Substitutions in a nanobody designed against a HigA family antidote protein

The target is an addiction module antidote protein of the HigA family, from Pseudomonadota.

Target sequence: MSQELRANAGKSPRFFWVAPRAPLHPGQFLDTRFLQPGRISQEALAAALGISRRRINELVCGKRAVTPDTAVRLALHFGTDVAFWLEMQFAWDLHQAQQLYYRKVKIQV

Starting nanobody (numbered sequentially, not by an antibody scheme): QLQLVESGGGLVQAGGSMRLSCAASRNTREFEMGWHRQAPGKQRELVAKIFFQNITYADSVKGRFTISRDNTKNTVYLQMNSLKVEDTAVYYCAAEDYVLLLDYWGQGTQVTVSS

Predicted complex (target, then binder):
């Protein structure tokens, strides 16, 4: 199913593509794929990025978006492209918007 | 749209070494790359995976197998040392694209460890 996302795109309007699986919030991704495996504390990451621990915690908890400023800091620190973080944030935002729309359509029935 | 081709499998005696390669059709620097294996009649299981500086091994292969990657060649390797008969399986290269939420698999390469 996930390998065939493009093959199934023609069955639905472009605005309502359903990904094969739900994306993670980029902050949750950061925590589960970088911080936890690397044994990096939120405080250590905050110091390394030059931003507050509160901002890191809010990001990891899914309460704060990855902004372009944060994406640049993460990319420089972890050696990713900046686009990597921004595209994950876009995927998350699109998913949230689609879920809200599906809920509204269901209620209007 | 991403193709993975494994090579390096074959027959080896127990205690021996073997190196598997996985060539990707394009850059996979931001993919989680890994090796899985499936013995006859068993479920496919993770062997090793690598994502940037983070590496994970199955307990059964720790200390014997090493995953590495060369992003300039779009290639991931699995160095297998101190091989056991129990390591006999088809080994698959896998890639996970966390941005597009897509998984890719190679066709597999047979590794046979004789006693």
């Amino acid at each position: 199913m996930s390998q065939e996302l493009r093959a199934n795109a023609g069955k639905s309007p472009r605005f309502f593509w359903v990904a094969p699986r739900a994306p993670l919030h980029p902050g949750q991704f950061l925590d589960t794929r970088f911080l936890q495996p690397g044994r990096i504390s939120q405080e250590a990451l905050a110091a390394a990025l030059g931003i507050s621990r509160r901002r890191i915690n809010e990001l990891v908890c899914g309460k704060r978006a990855v902004t372009p400023d944060t994406a640049v800091r993460l990319a420089l620190h972890f050696g990713t492209d900046v686009a990597f973080w921004l595209e994950m944030q876009f995927a998350w935002d699109l998913h949230q918007a689609q879920q809200l729309y599906y809920r509204k359509v269901k209620i209007q029935v | 749209q991403l193709q993975l081709v494994e090579s390096g499998g074959g027959l080896v005696q127990a205690g021996g070494s073997m190196r598997l390669s996985c060539a990707a059709s394009r850059n996979t620097r931001e993919f989680e790359m890994g090796w899985h294996r499936q013995a006859p009649g068993k479920q496919r299981e993770l062997v090793a995976k690598i994502f940037f500086q983070n590496i994970t091994y199955a307990d059964s292969v720790k200390g014997r197998f090493t995953i590495s990657r060369d992003n300039t060649k779009n290639t991931v390797y699995l160095q297998m040392n101190s091989l056991k008969v129990e390591d006999t399986a088809v080994y698959y290269c896998a890639a996970e694209d966390y941005v597009l939420l897509l998984d890719y698999w190679g066709q597999g390469t047979q590794v046979t460890v004789s006693s």

All structures here are computed, so every effect on binding is a prediction, not a measurement.

1. F52L replaces Phe52 in CDR2 of the binder, whose ring rests against target Phe34 and Thr80. Predicted binding is reduced. The mutant cannot be placed reliably on the target, so its contacts are unknown. Leucine is also hydrophobic, but may lack the reach to cover this patch.

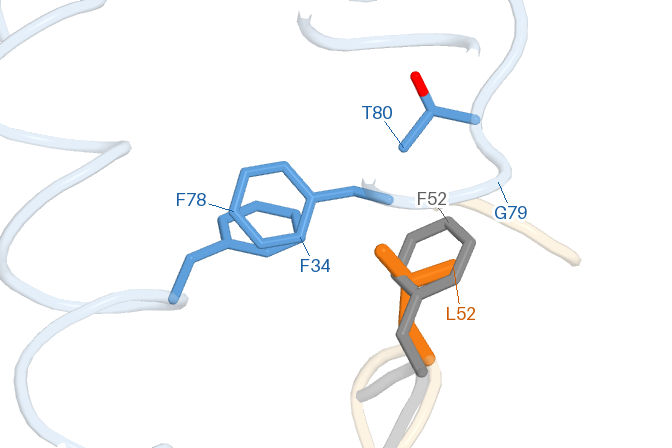
F52L is shown with the old side chain in gray, the new one in orange, and target Phe34, Phe78, Gly79 and Thr80 in blue. These views use one predicted model apiece and draw its polar contacts as dashes; a bond that most other predictions lack is treated as absent in the text.

2. F52V puts valine in place of the same ring, next to target Phe34 and Thr80. Predicted binding is much weaker than for the parent sequence. No dependable bound structure emerges. Valine is shorter than leucine and branches close to the backbone, so the larger loss fits a need for reach at this position.

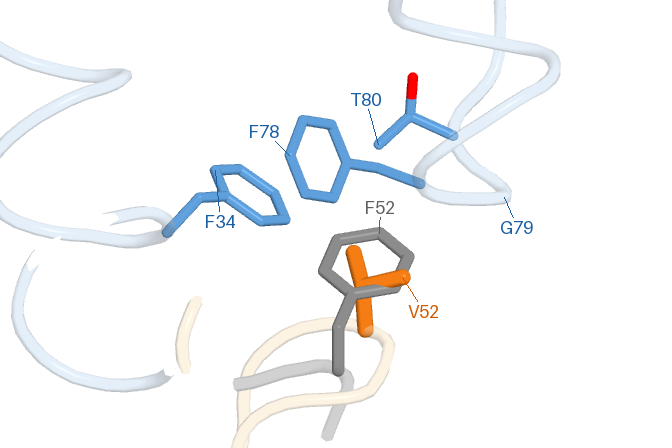
F52V is shown beside target Phe34, Phe78, Gly79 and Thr80.

3. F52M exchanges the binder's Phe52, which contacts target Phe34 and Thr80, for a flexible, unbranched side chain. Predicted binding is essentially unchanged, and the parent sequence is retained. Met52 touches the same target residues, while binder Arg29 and Glu30 gain contact with target Thr80. A sufficiently long nonpolar side chain can apparently stand in for the aromatic ring.

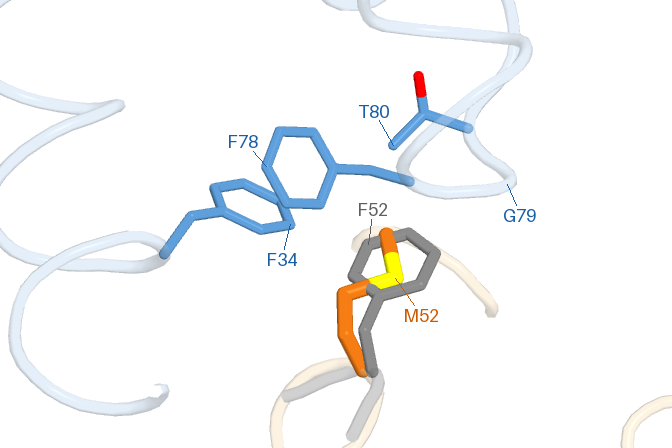
F52M is drawn with target Phe34, Phe78, Gly79 and Thr80.

4. L101H alters Leu101 in the binder's CDR3, which lies against target Arg21 and Pro23. The substitution greatly reduces predicted binding. The position of the mutant on the target is uncertain. A rigid, polar imidazole may be a poor match for a surface formed by proline and the aliphatic part of arginine.

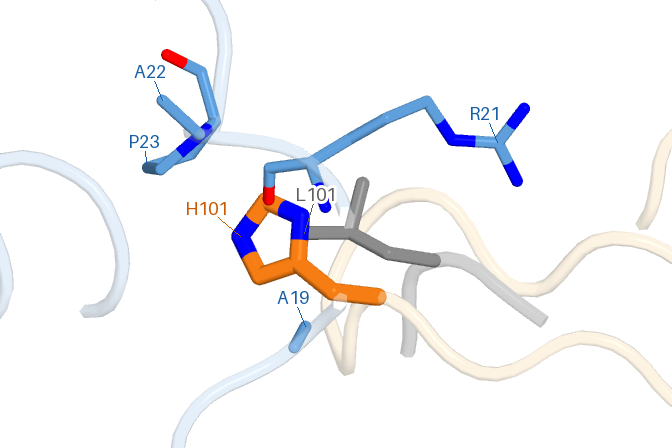
L101H appears alongside target Ala19, Arg21, Ala22 and Pro23.

5. R29N changes Arg29 in the binder's CDR1, which forms a salt bridge with target Asp81 and a hydrogen bond to the backbone of target Gly79. Predicted binding is weaker. Asn29 makes no persistent contact with the target, probably because it has neither the length nor the positive charge that these interactions call for.

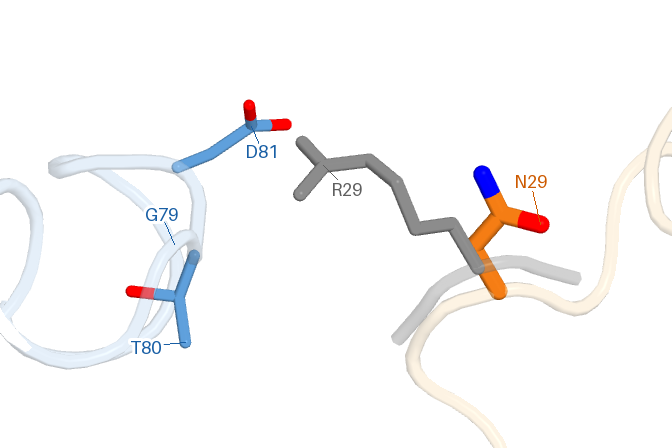
R29N is shown near target Gly79, Thr80 and Asp81.

6. R29Y substitutes tyrosine for the same arginine, the partner of target Gly79 and Asp81. This mutant has reduced predicted binding, and binder Arg29 stays. The modeled complex is too uncertain to assign contacts. Tyrosine is large and can donate a hydrogen bond but cannot form a salt bridge, which, together with the asparagine result, suggests that the charge matters.

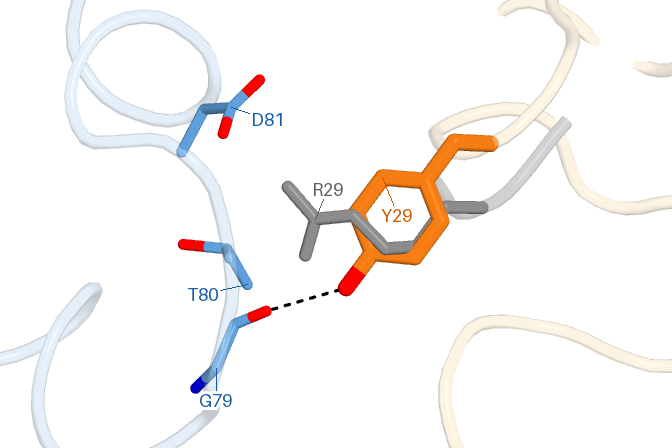
R29Y is drawn with target Gly79, Thr80 and Asp81.

7. Y98R replaces Tyr98 in the binder's CDR3, which sits against target Phe29 and Arg33 and hydrogen-bonds to the latter. Predicted binding is sharply reduced. No well-defined binding mode is found. The likely costs are the loss of ring packing and the placement of a positive charge beside target Arg33.

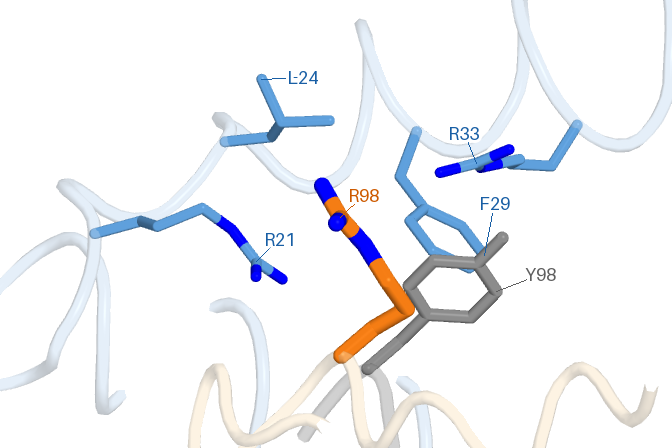
Y98R is shown among target Arg21, Leu24, Phe29 and Arg33.

8. D97R reverses the charge of Asp97 in the binder's CDR3, a residue that only grazes target Arg21. The result is much weaker predicted binding. The mutant has no reliable placement, and the marginal original contact does not explain so large an effect. Repulsion from target Arg21 or a change in the shape of CDR3 is possible.

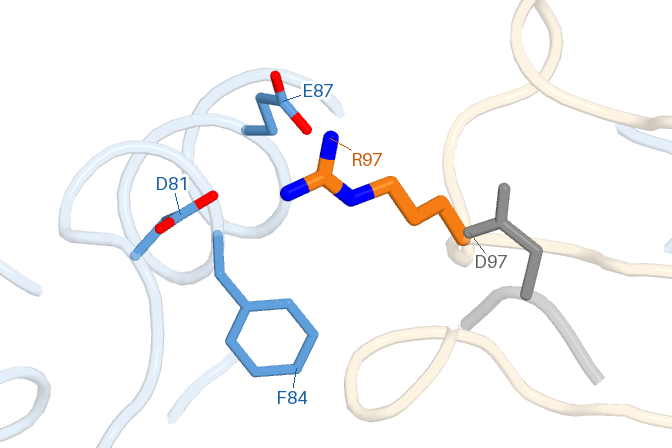
D97R is drawn with target Asp81, Phe84 and Glu87.

9. N54T changes Asn54 in the binder's CDR2, which hydrogen-bonds to the backbone of target Arg33 and touches target Pro37. Predicted binding is reduced, leaving the starting design as the parent sequence. The contacts of Thr54 cannot be established. Its branched side chain holds a polar group closer to the main chain, perhaps too far from target Arg33 to engage it.

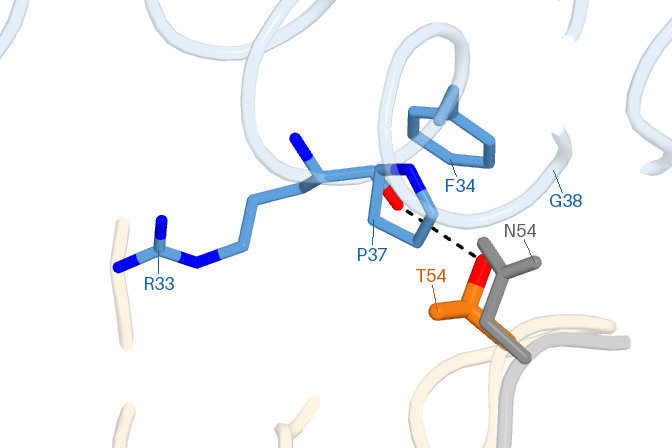
N54T appears beside target Arg33, Phe34, Pro37 and Gly38.

10. Y98F removes the hydroxyl from binder Tyr98, which contacts target Phe29 and Arg33 and hydrogen-bonds to that arginine. Predicted binding is improved, and this mutant becomes the parent sequence. Phe98 keeps the ring contacts without the hydrogen bond, and binder Glu32 in CDR1 gains a salt bridge with target Arg33. Removing the hydroxyl may free the arginine to pair with a charged partner, so a lost hydrogen bond need not be a net cost.

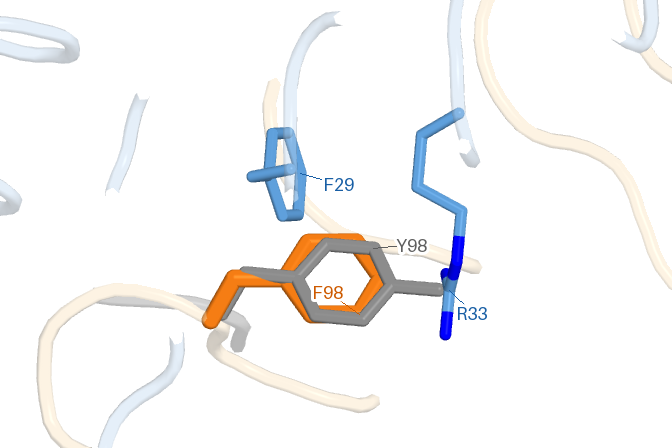
Y98F is shown with target Phe29 and Arg33.

11. F52Y adds a hydroxyl to binder Phe52, which lies against target Phe34 and Thr80. Relative to the new parent sequence, predicted binding is greatly reduced. Tyr52 touches the same residues, so the contacts alone do not account for the loss. One possibility is that the site accommodates a polar group at the ring tip poorly.

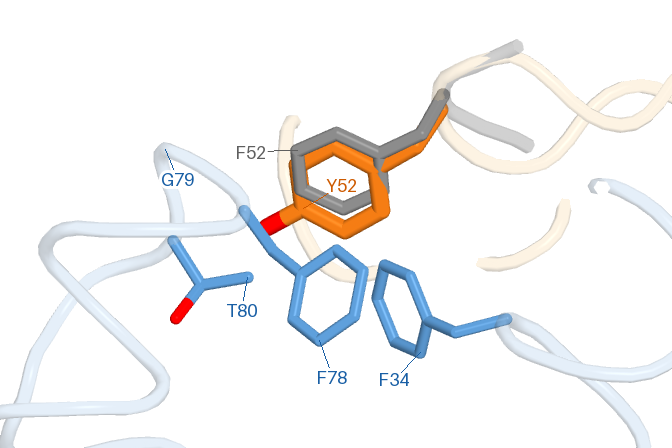
F52Y is drawn beside target Phe34, Phe78, Gly79 and Thr80.

12. E30N replaces Glu30 in the binder's CDR1, which contacts target Asp81 and Phe84 and hydrogen-bonds to the Asp81 backbone, despite lying near that residue's negative charge. Predicted binding is weaker. Asn30 hydrogen-bonds to target Asp81 and still touches Phe84. In CDR2, however, binder Phe52 trades target Phe34 for Gly79, and binder Asn54 loses target Pro37. These shifts may outweigh any benefit of relieving the charge repulsion.

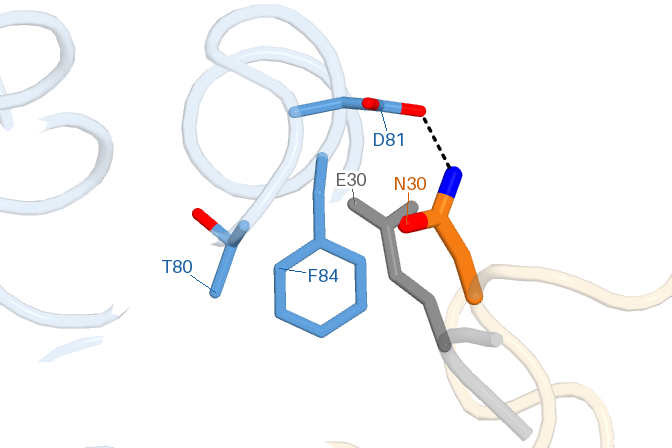
E30N is shown near target Thr80, Asp81 and Phe84.

13. L101M changes binder Leu101, which in the current parent sequence touches target Ala19, Arg21 and Pro23 and makes a backbone hydrogen bond to Arg21. Predicted binding is stronger, and the substitution is carried forward with Y98F. Met101 keeps the hydrogen bond and lies against target Arg21 and Leu24, while binder Glu30 loses its packing against target Asp81. The longer, flexible side chain probably gains by reaching the hydrophobic Leu24.

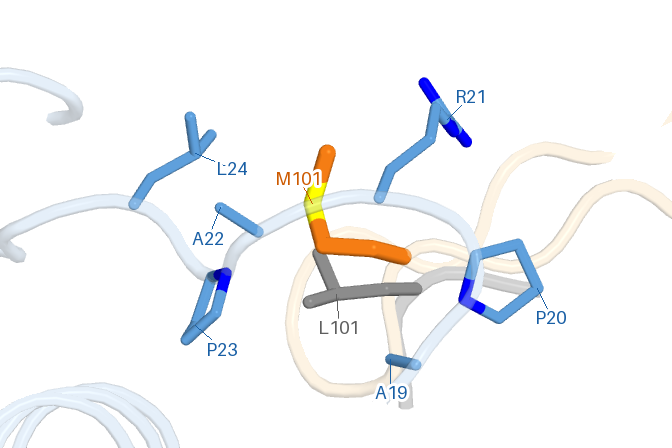
L101M appears alongside the target segment from Ala19 to Leu24.

14. F52Y is now made in the Y98F/L101M parent sequence, where binder Phe52 still contacts target Phe34 and Thr80. Predicted binding is reduced. Tyr52 leaves Phe34, lies against target Thr80 and Asp81, and hydrogen-bonds to Asp81, which binder Arg29 now also packs against. Binder Glu30 loses its hydrogen bond to the Asp81 backbone and approaches the like charge of target Glu87. Binder Phe51 exchanges target Arg33 for Phe84, and binder Asn54 loses target Pro37. Satisfying the hydroxyl seems to come at the expense of the surrounding interface.

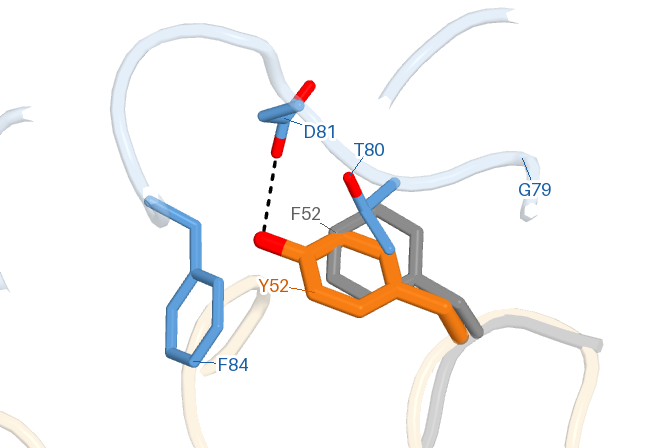
F52Y is shown with the old binder superposed on the new pose, near target Gly79, Thr80, Asp81 and Phe84.

15. N54D places a negative charge at binder Asn54, which touches target Pro37 and hydrogen-bonds to the backbone of target Arg33. The substitution improves predicted binding and joins the parent sequence. Asp54 retains the proline contact and replaces the backbone hydrogen bond with a salt bridge to Arg33, while binder Phe98 gains contact with target Leu24. Aspartate probably suits the site because, unlike threonine, it preserves the shape of asparagine and adds a complementary charge.

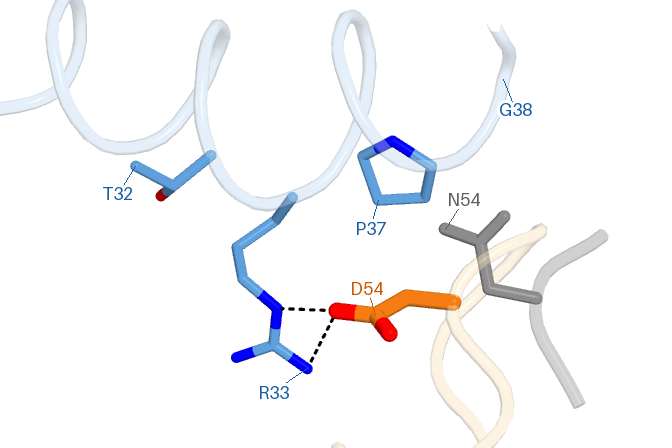
N54D is drawn with target Thr32, Arg33, Pro37 and Gly38.

16. L102M alters Leu102 in the binder's CDR3, which rests on target Pro20. Predicted binding is about the same, and the substitution is not kept. Met102 gives up the proline and only brushes target Arg21, suggesting that the Pro20 contact contributes little.

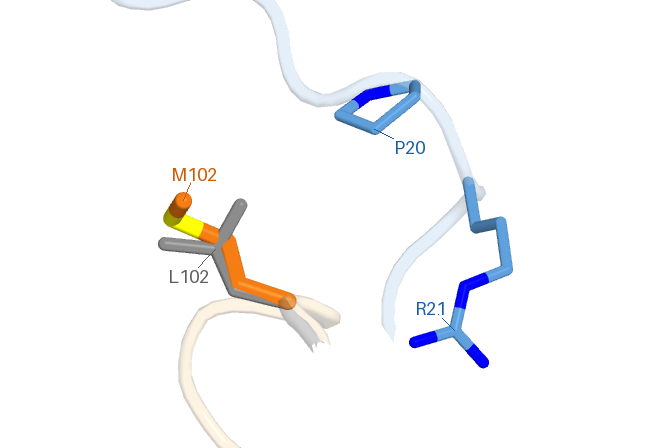
L102M is shown beside target Pro20 and Arg21.

17. M101Y replaces binder Met101, which contacts target Arg21 and Leu24 and makes a backbone hydrogen bond to Arg21. Predicted binding is weaker than for the parent sequence. Tyr101 lies instead against target Ala19, Pro20 and Pro23, without the hydrogen bond. Binder Phe98 loses target Leu24, binder Leu102 loses target Pro20, and the salt bridge between binder Asp103 and target Arg21 disappears. As the histidine mutant also suggests, a rigid ring may fit poorly here, in this case unsettling neighboring CDR3 residues.

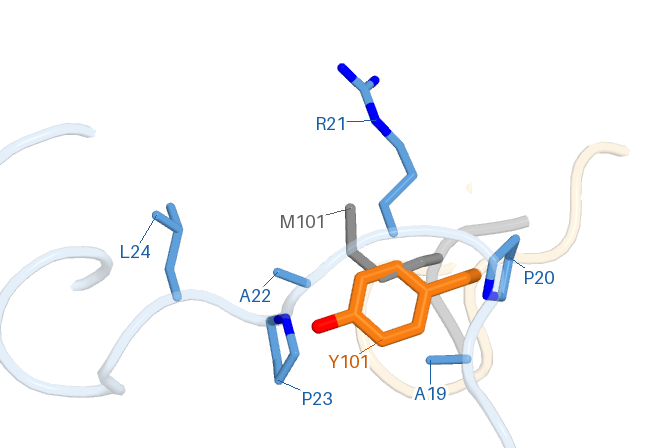
M101Y appears alongside the target segment from Ala19 to Leu24.

The best design overall is N54D/Y98F/L101M. Its predicted binding is much stronger than that of the starting nanobody, and its interface is modeled with confidence.

Final sequence: QLQLVESGGGLVQAGGSMRLSCAASRNTREFEMGWHRQAPGKQRELVAKIFFQDITYADSVKGRFTISRDNTKNTVYLQMNSLKVEDTAVYYCAAEDFVLMLDYWGQGTQVTVSS

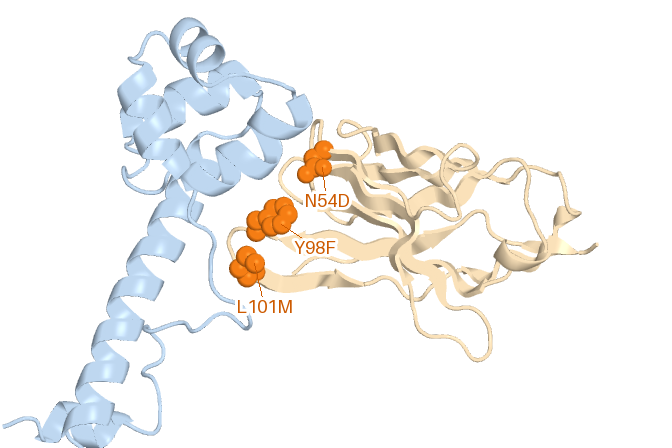
The final complex is shown with the target in pale blue, the binder in pale orange, and the side chains changed by N54D/Y98F/L101M as orange spheres.

The predictions favor a binder that combines nonpolar packing with charges complementary to the target's. Binder Phe51, Phe52 and Phe98 cover the region around target Phe29, Arg33 and Phe34, and binder Val99 lies against target Phe84 and Glu87. Binder position 52 favors a long nonpolar side chain, either phenylalanine or methionine. Position 98 does best with a ring lacking a hydroxyl, and position 101 with a flexible methionine that reaches target Leu24.

Around this packing, the favored design pairs binder Glu32 and Asp54 with target Arg33, binder Glu96 and Asp103 with target Arg21, and binder Arg29 with target Asp81. The roles of binder positions 32, 51, 96, 99 and 103 rest on modeled contacts alone, since none is substituted. Binder Glu30 and Asp97 are preferred over the single alternative tried at each, whereas position 102 accepts leucine or methionine. On the binder, the predictions disfavor shorter side chains or tyrosine at 52, histidine or tyrosine at 101, threonine at 54, neutral replacements for Arg29, and arginine at 97 or 98.